# Fitting a nanobody to a retron-type polymerase-like protein

The target was a retron-type RNA-directed DNA polymerase-like protein from Gammaproteobacteria, possibly just one domain of it.

Target sequence: MNKTKGCLIANFATVPTSESKFLGFTFKTGRILIHPNSLQRFKQQVRRLTNRNWGVAMEYQLFKTSQYLRGWIHYFGIANCYQLCVELDQWIRRRIRMAYWRQWRKPRTKVRNLMSRGVHVRTAVACGITSKGPWRSSKTPGIQQALSNAYLKSQGLFALRDGWIRLHHSK

Starting nanobody (VHH): QVQLVESGGGLVQVGGSLRLSCVVSGSIPEYAIMGWYRQAPGKRREMVADIGGNGGPLYAGSVKGRFTISRDNAKKTSYLQMNNVKPEDTGVYYCRLRAGGSYWGQGTQVTVSS

Modelled complex:
């Protein structure tokens, strides 16, 4: 026992000990909010799923990441968390851009992939030969142009914001 | 072995409509991305539209608003609906499947005449 019982152990990740923690929310002034522990666990899982060293095809990585995001927002989307979803989406996209950037290992490959996604040759070359690390590179205009929000969505990346809106505006 | 077979190409008048189909034989991973590319004589092959398994479509600027990509996973088929076609849409259209690697069809000719 457990306690843990079906839920215990792995439960509130890293150690849930009560039903209120099992629910994953807090309540404040008539509003349902996401508990900080739930958010921390979410971020941990996303870091694993968007790990730039995972080495799987980007199509697969986007698919697996999106499965998790859909499940998460399906459960937590009842919370008043629109702005949080927007911010998390931005963070997730940045991590995905780093994963793309890491898989394009050589400068020539980086330039080719940027150009194939609509970046002009001059900008693509400037971005592709940079000495910046993946995190700093993920914010450059060339990379954000090539791996735009629309592009990533078309490749299968789910946005929490879209899921939240669907839950709060459907009838 | 994955094979892609395009159909639906042919002659179409300026302003007309044409629907291209691409049937995939073999096993398709759920995460695969399907797309359509085209190549006009003397030009490089260019992207026309992409669509992921759970993503929305992406279009080249030159076809946005006129072409629509869709997919039917049960039939393992992608479609490119071409409306209001223009002479510059003439070329060989290729179906593409991406799942780590890329698979291409043989291509189907589309010719826009006045």
């Amino acid at each position: 026992m457990n306690k843990t019982k079906g839920c215990l152990i792995a439960n509130f990740a890293t150690v849930p000990t009560s039903e209120s923690k099992f629910l994953g929310f807090t309540f404040k002034t008539g509003r349902i909010l996401i508990h900080p522990n739930s958010l921390q666990r979410f971020k941990q899982q996303v870091r694993r799923l968007t790990n730039r060293n995972w080495g799987v095809a980007m199509e697969y990585q986007l698919f697996k990441t999106s499965q998790y995001l859909r499940g998460w927002i399906h459960y937590f989307g009842i919370a008043n968390c629109y702005q949080l979803c927007v911010e998390l989406d931005q963070w997730i996209r940045r991590r995905i851009r780093m994963a793309y950037w890491r898989q394009w290992r050589k400068p020539r490959t980086k330039v080719r992939n940027l150009m194939s996604r609509g970046v002009h040759v001059r900008t693509a070359v400037a971005c592709g030969i940079t000495s910046k690390g993946p995190w700093r590179s993920s914010k450059t205009p060339g990379i954000q142009q090539a791996l735009s929000n629309a592009y990533l969505k078309s490749q299968g990346l789910f946005a929490l914001r879209d899921g939240w809106i669907r839950l709060h505006h459907s009838k | 072995q994955v094979q892609l077979v395009e159909s639906g190409g042919g002659l179409v008048q300026v302003g007309g409509s044409l629907r291209l189909s691409c049937v995939v034989s073999g096993s398709i991973p759920e995460y695969a991305i399907m797309g359509w590319y085209r190549q006009a004589p003397g030009k490089r092959r260019e992207m026309v539209a992409d669509i992921g398994g759970n993503g929305g479509p992406l279009y080249a600027g030159s076809v946005k608003g006129r072409f629509t990509i869709s997919r039917d996973n049960a039939k393992k088929t992608s479609y490119l609906q071409m409306n209001n076609v223009k002479p510059e849409d003439t070329g060989v259209y290729y179906c593409r499947l991406r799942a780590g690697g890329s698979y291409w069809g043989q291509g189907t000719q589309v010719t826009v005449s006045s």

All structures here were predicted, and every effect on binding was judged from a model's assessment of the interface, not measured. Residues are numbered sequentially along each chain, not by an antibody scheme.

The starting nanobody lay across two mostly helical stretches of the target. In CDR1, Glu30 packed against target Phe63, Tyr31 against Glu59, Tyr60 and Phe63, and Ile33 against Glu59 and Gln155. In CDR2, Gly52 made a backbone-to-backbone hydrogen bond with target Ser154, Asn54 rested on Arg70 and Gly156, and Leu58 on Tyr151 and Ser154. In CDR3, Arg98 formed a salt bridge with target Glu59 and a hydrogen bond to Gln155, while sitting near the like-charged Arg117. The backbone of Gly100 also bonded to Glu59.

All substitutions were in the nanobody, and each variant was built on and compared with the working design, the best one up to that point.

## 1. Ile33Leu/Gly100Lys

With Ile33Leu in CDR1 and Gly100Lys in CDR3, computed binding fell sharply. Both original residues had contacted target Glu59, and Ile33 also Gln155, but the variant could not be placed reliably. This pair alone could not show which substitution was responsible. Both were dropped.

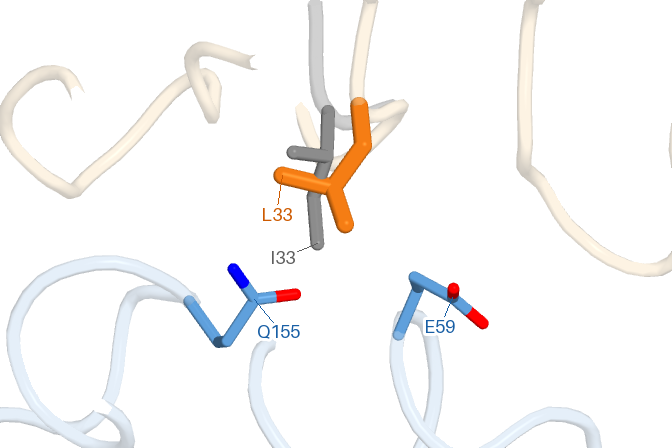
Ile33Leu near target Glu59 and Gln155, with the old side chain in gray, the new one in orange and target residues in blue. Here and below, any dashes link polar atoms that lie close in one sampled model; a bond that most other predictions lack is treated as absent in the text.

## 2. Glu30Asp/Ser102Asp

Computed binding went up with Glu30Asp in CDR1 and Ser102Asp in CDR3. The shorter Asp30 still packed against target Phe63, while position 102 had no consistent target contact before or after. Nanobody Ala99 gained a backbone hydrogen bond to Glu59, which may have helped, though neither substitution could be credited separately. This became the working design.

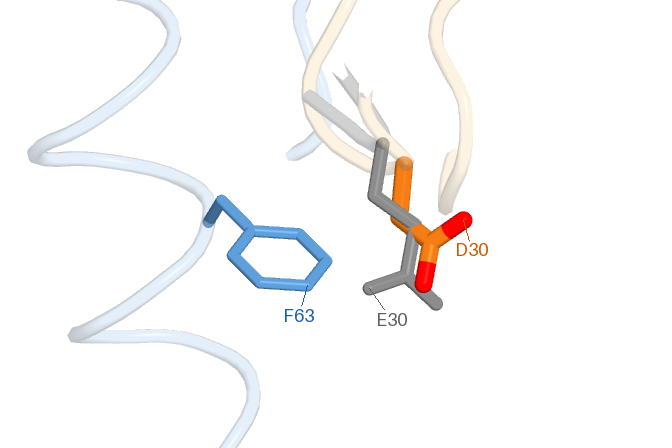
Glu30Asp beside target Phe63.

## 3. Gly100Lys

On its own, Gly100Lys sent computed binding far down. Glycine's backbone had bonded to target Glu59, whereas lysine left no dependable pose. A positive charge might seem a natural partner for glutamate, but this loop probably needed glycine's small size or backbone freedom. That could also account for variant 1, leaving the effect of Leu33 unknown. Gly100 stayed.

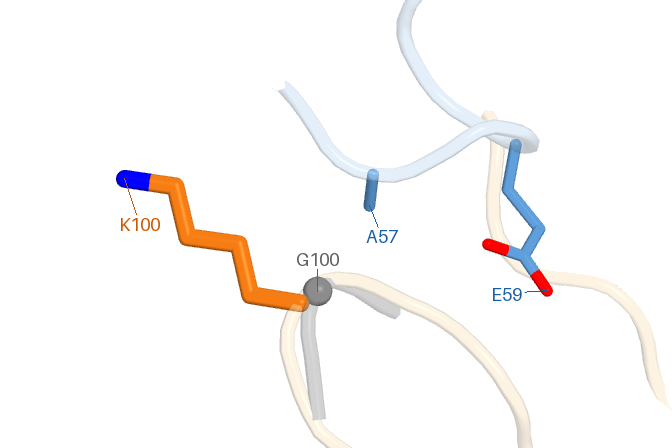
Gly100Lys with target Ala57 and Glu59.

## 4. Ile51Leu/Gly55Leu

The CDR2 pair Ile51Leu/Gly55Leu produced a large drop in computed binding. Ile51 had only brushed target Ser154, and Gly55 had grazed Lys153 and Gly156. With the leucines, the model found no convincing placement. Crowding or a reshaped loop was plausible, but the two effects could not be separated, and neither substitution was kept.

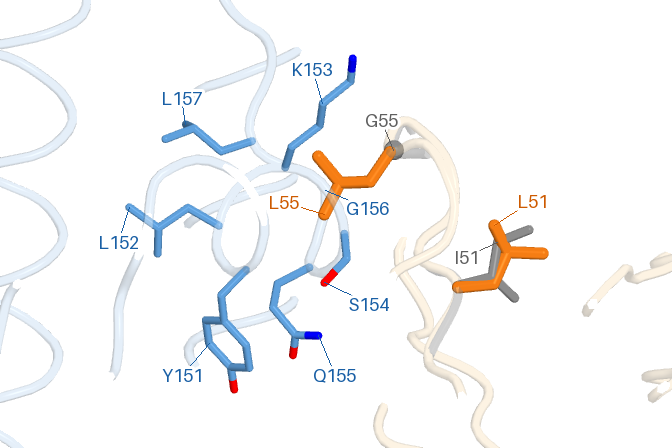
Gly55Leu and Ile51Leu, overlaid on the earlier design's pose, with target residues Tyr151 through Leu157.

## 5. Gly55Glu

Gly55Glu also brought computed binding down steeply. The light contacts with target Lys153 and Gly156 gave way to an uncertain pose, despite the chance to pair with the lysine. Since both an acidic and a hydrophobic replacement appeared in poor variants, losing glycine itself was the likelier problem. Gly55 remained.

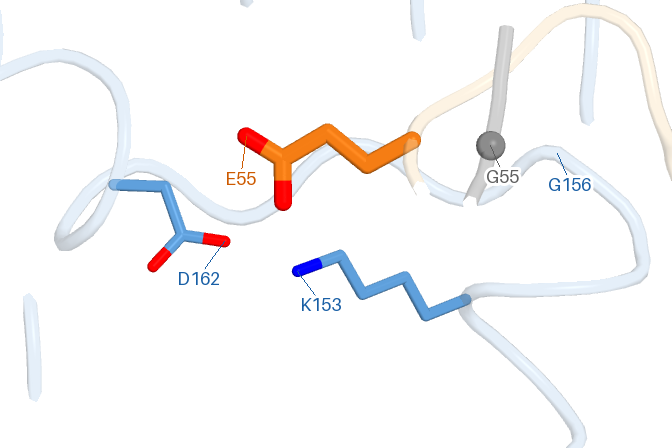
Gly55Glu, overlaid on the earlier design's pose, near target Lys153, Gly156 and Asp162.

## 6. Ile33Val

Trimming CDR1 with Ile33Val raised computed binding. Isoleucine had packed against target Glu59 and Gln155, while valine, one carbon smaller, kept only Gln155. Withdrawing a hydrophobic group from the charged Glu59 may have eased the fit. Val33 joined the working design.

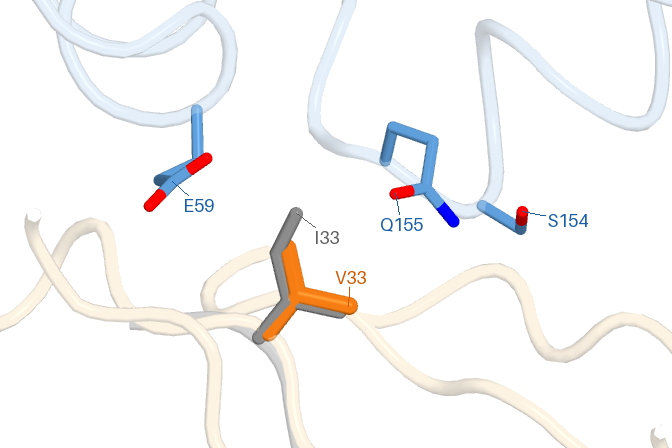
Ile33Val with target Glu59, Ser154 and Gln155.

## 7. Gly53Pro

Computed binding rose with Gly53Pro in CDR2. Glycine had made no lasting target contact, and proline lightly touched target Phe63 and Gly156. Its ring restricts the backbone, so it may have held the loop in a useful shape while adding a little nonpolar contact. Pro53 was carried forward.

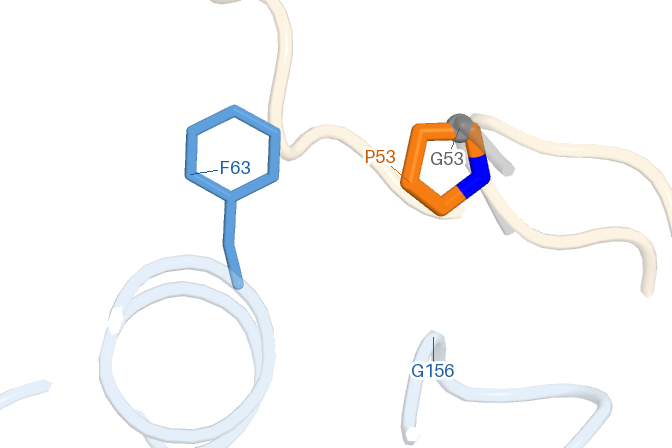
Gly53Pro near target Phe63 and Gly156.

## 8. Ile51Asn

Ile51Asn left computed binding essentially unchanged. Either residue only skimmed target Ser154, suggesting that this side chain contributed little directly, whether hydrophobic or polar. The working design kept Ile51.

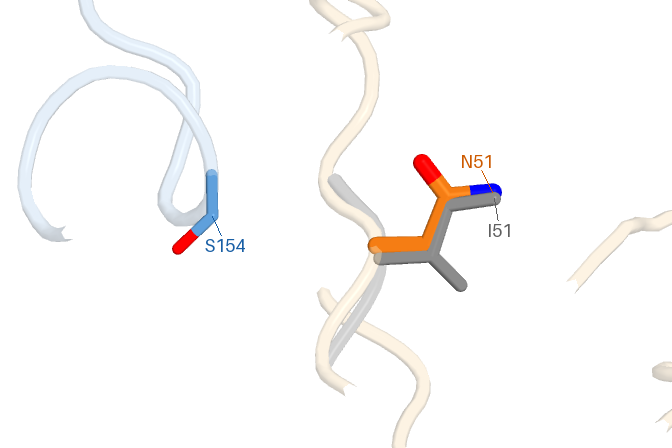
Ile51Asn beside target Ser154.

## 9. Gly52Val

Computed binding plunged with Gly52Val in CDR2. Valine packed against target Gln155 and Gly156, but the backbone bond to Ser154 disappeared. The nanobody also lost Val33's packing and Asp50's hydrogen bond, both with Gln155, and Leu58's contact with Ala150. A new backbone bond from Asn54 to target Arg70 did not compensate. The branched side chain probably wedged the surfaces apart, and Gly52 was retained.

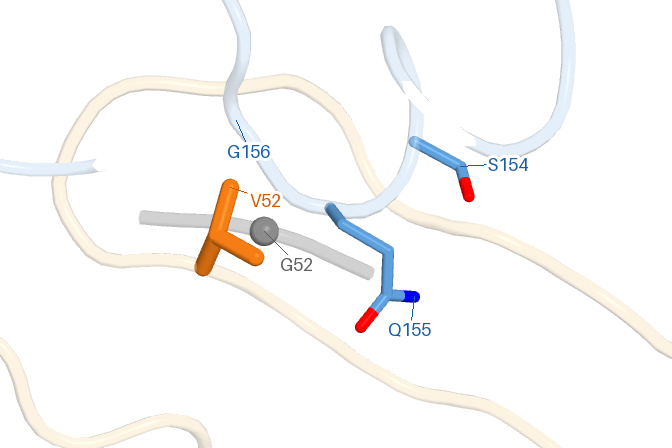
Gly52Val against target Ser154, Gln155 and Gly156.

## 10. Tyr31Leu/Ile51Thr

Combining Tyr31Leu in CDR1 with Ile51Thr in CDR2 lowered computed binding greatly. The nanobody adopted a different pose: where Tyr31 had covered target Glu59, Tyr60 and Phe63, Leu31 met Asn80, Trp164 and His168 and made a backbone bond to His169. Position 51 traded its faint contact with Ser154 for one with Tyr82. Given the tolerance for Asn51, losing the aromatic ring was the stronger suspect, but it was not tested alone. The pair was discarded.

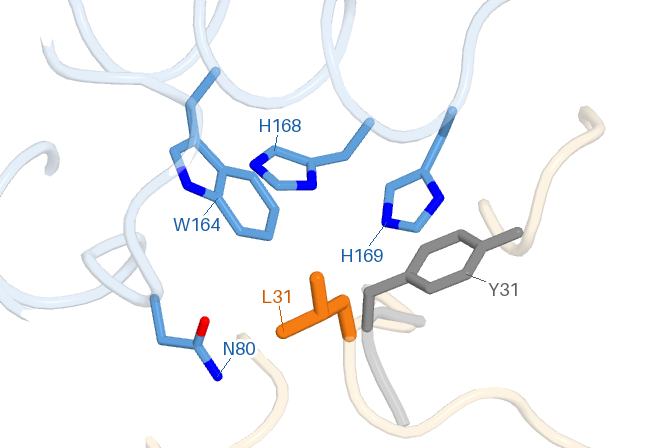
Tyr31Leu, with the old binder overlaid on the new pose, near target Asn80, Trp164, His168 and His169.

## 11. Gly101Phe

After Gly101Phe in CDR3, computed binding went down. Glycine had grazed target Glu59, but the large ring found no steady partner. Nanobody Arg98 regained its salt bridge with Glu59, absent from the working design by then, while Ala99 lost its backbone bond to that residue. The bulk likely shifted the loop, so Gly101 stayed.

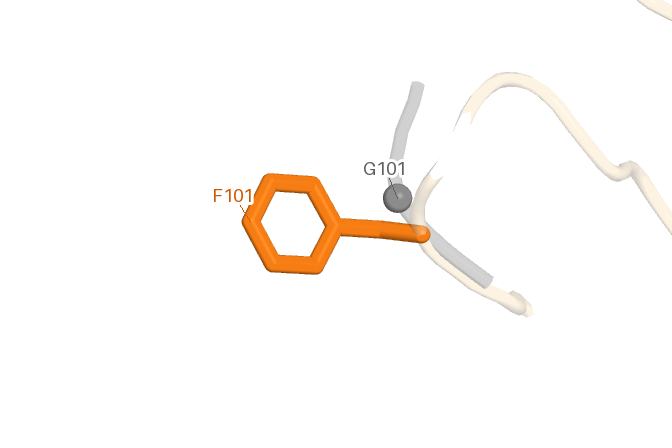
Gly101Phe, with no target residue close enough to be drawn.

## 12. Pro53Arg

Pro53Arg reduced computed binding. Proline's light contacts with target Phe63 and Gly156 vanished, and arginine made no consistent replacement. Like the original glycine, it lacked the ring, which supported the idea that proline's rigidity or compact shape mattered. Pro53 was kept.

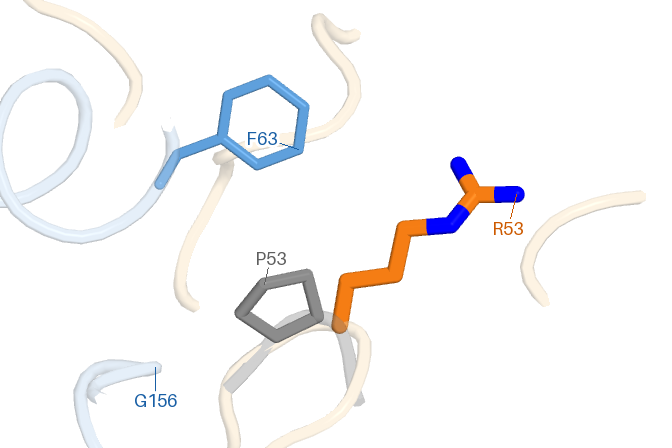
Pro53Arg near target Phe63 and Gly156.

## 13. Asn54Asp

A steep fall in computed binding followed Asn54Asp in CDR2. Asparagine had by then only brushed target Arg70. Aspartate appeared in a different pose, packing against and hydrogen bonding to Tyr60 and forming a salt bridge with Lys64. The added charge may have favored this other arrangement, though the contacts did not explain the size of the loss. Asn54 remained.

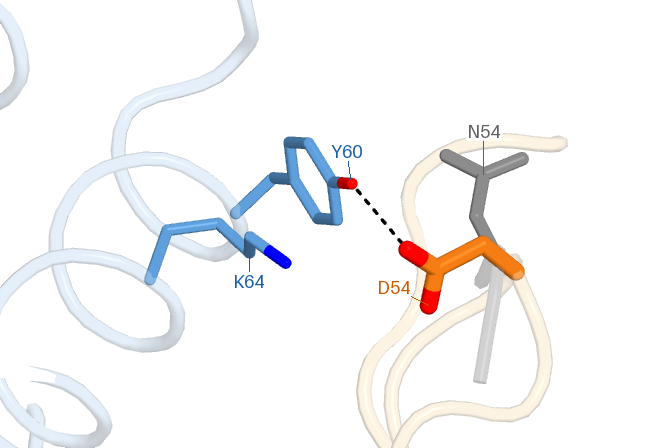
Asn54Asp, with the old binder overlaid on the new pose, beside target Tyr60 and Lys64.

## 14. Gly100Val

Gly100Val cut computed binding severely. Valine made no stable target contact, and the backbone bonds from positions 99 and 100 to target Glu59 were lost. Glu59 instead packed against nanobody Val33 and formed a salt bridge with Arg98. Together with the lysine result, this suggested that the loop needed glycine to present its backbone. Gly100 was retained.

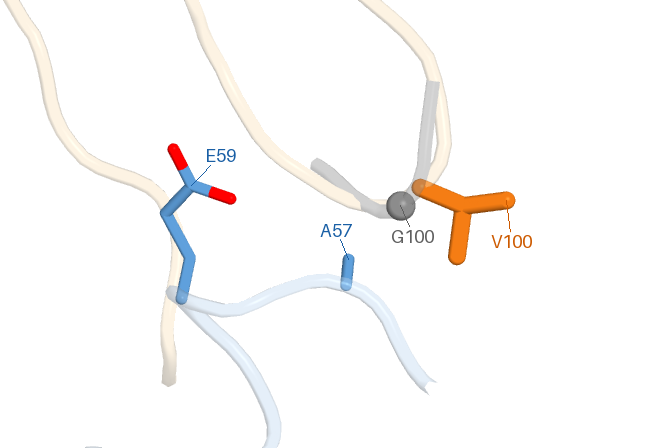
Gly100Val with target Ala57 and Glu59.

## 15. Leu58Ile

Computed binding held about level with Leu58Ile in CDR2. Leucine had packed against target Ala150 and Tyr151, and isoleucine kept these contacts and added Ser154. This helical surface seemed to accept either hydrophobic shape. Leu58 stayed.

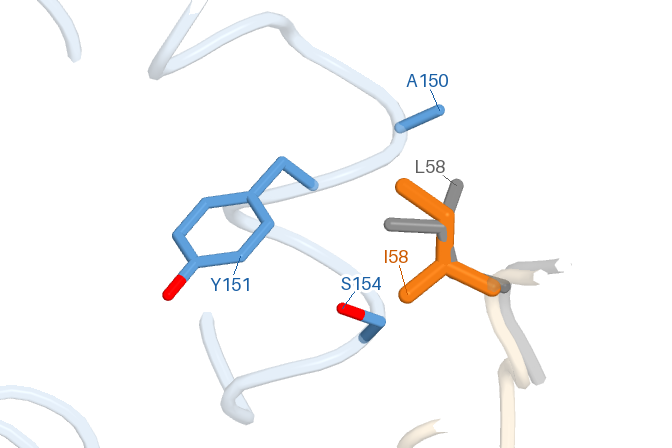
Leu58Ile against target Ala150, Tyr151 and Ser154.

## The final design and what the target wants

The best design was variant 7, carrying Glu30Asp/Ile33Val/Gly53Pro/Ser102Asp. Its computed binding was far above that of the start, and its interface was predicted with confidence.

Final nanobody: QVQLVESGGGLVQVGGSLRLSCVVSGSIPDYAVMGWYRQAPGKRREMVADIGPNGGPLYAGSVKGRFTISRDNAKKTSYLQMNNVKPEDTGVYYCRLRAGGDYWGQGTQVTVSS

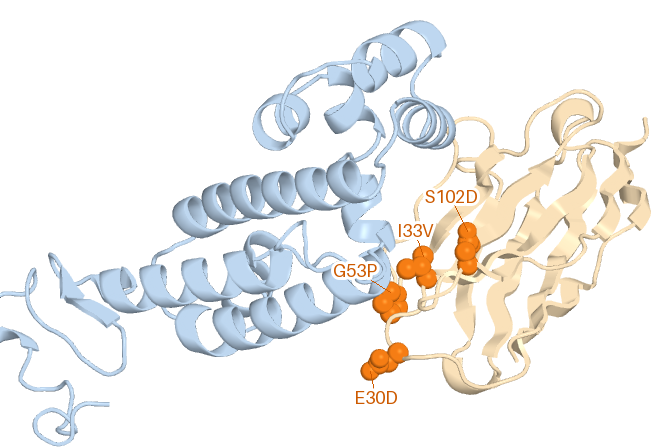
The final complex, with the target in pale blue, the nanobody in pale orange and side chains that differ from the start as orange spheres.

Around target Glu59, Tyr60 and Phe63, the predictions favored a close approach by CDR1 and CDR3. Nanobody Tyr31 laid its aromatic ring over this patch, Asp30 met Phe63, and the backbones of Ala99 and Gly100 bonded to Glu59. Those backbone bonds appeared more valuable than a salt bridge from Arg98. Asp30 and Asp102 were favored only as a pair.

Along target Ala150 to Gly156, the predictions favored compact residues: Gly52 for backbone bonding to Ser154, a small hydrophobic Val33 against Gln155, and a rigid Pro53. The polar side chains of nanobody Asp50 and Arg98 hydrogen bonded to Gln155, and either leucine or isoleucine at 58 covered Ala150 and Tyr151.

The predictions argued against adding side chains at nanobody glycines 52, 55, 100 and 101, placing arginine at 53, or making position 54 acidic. Replacing Tyr31 also looked risky, though that evidence came from a paired substitution.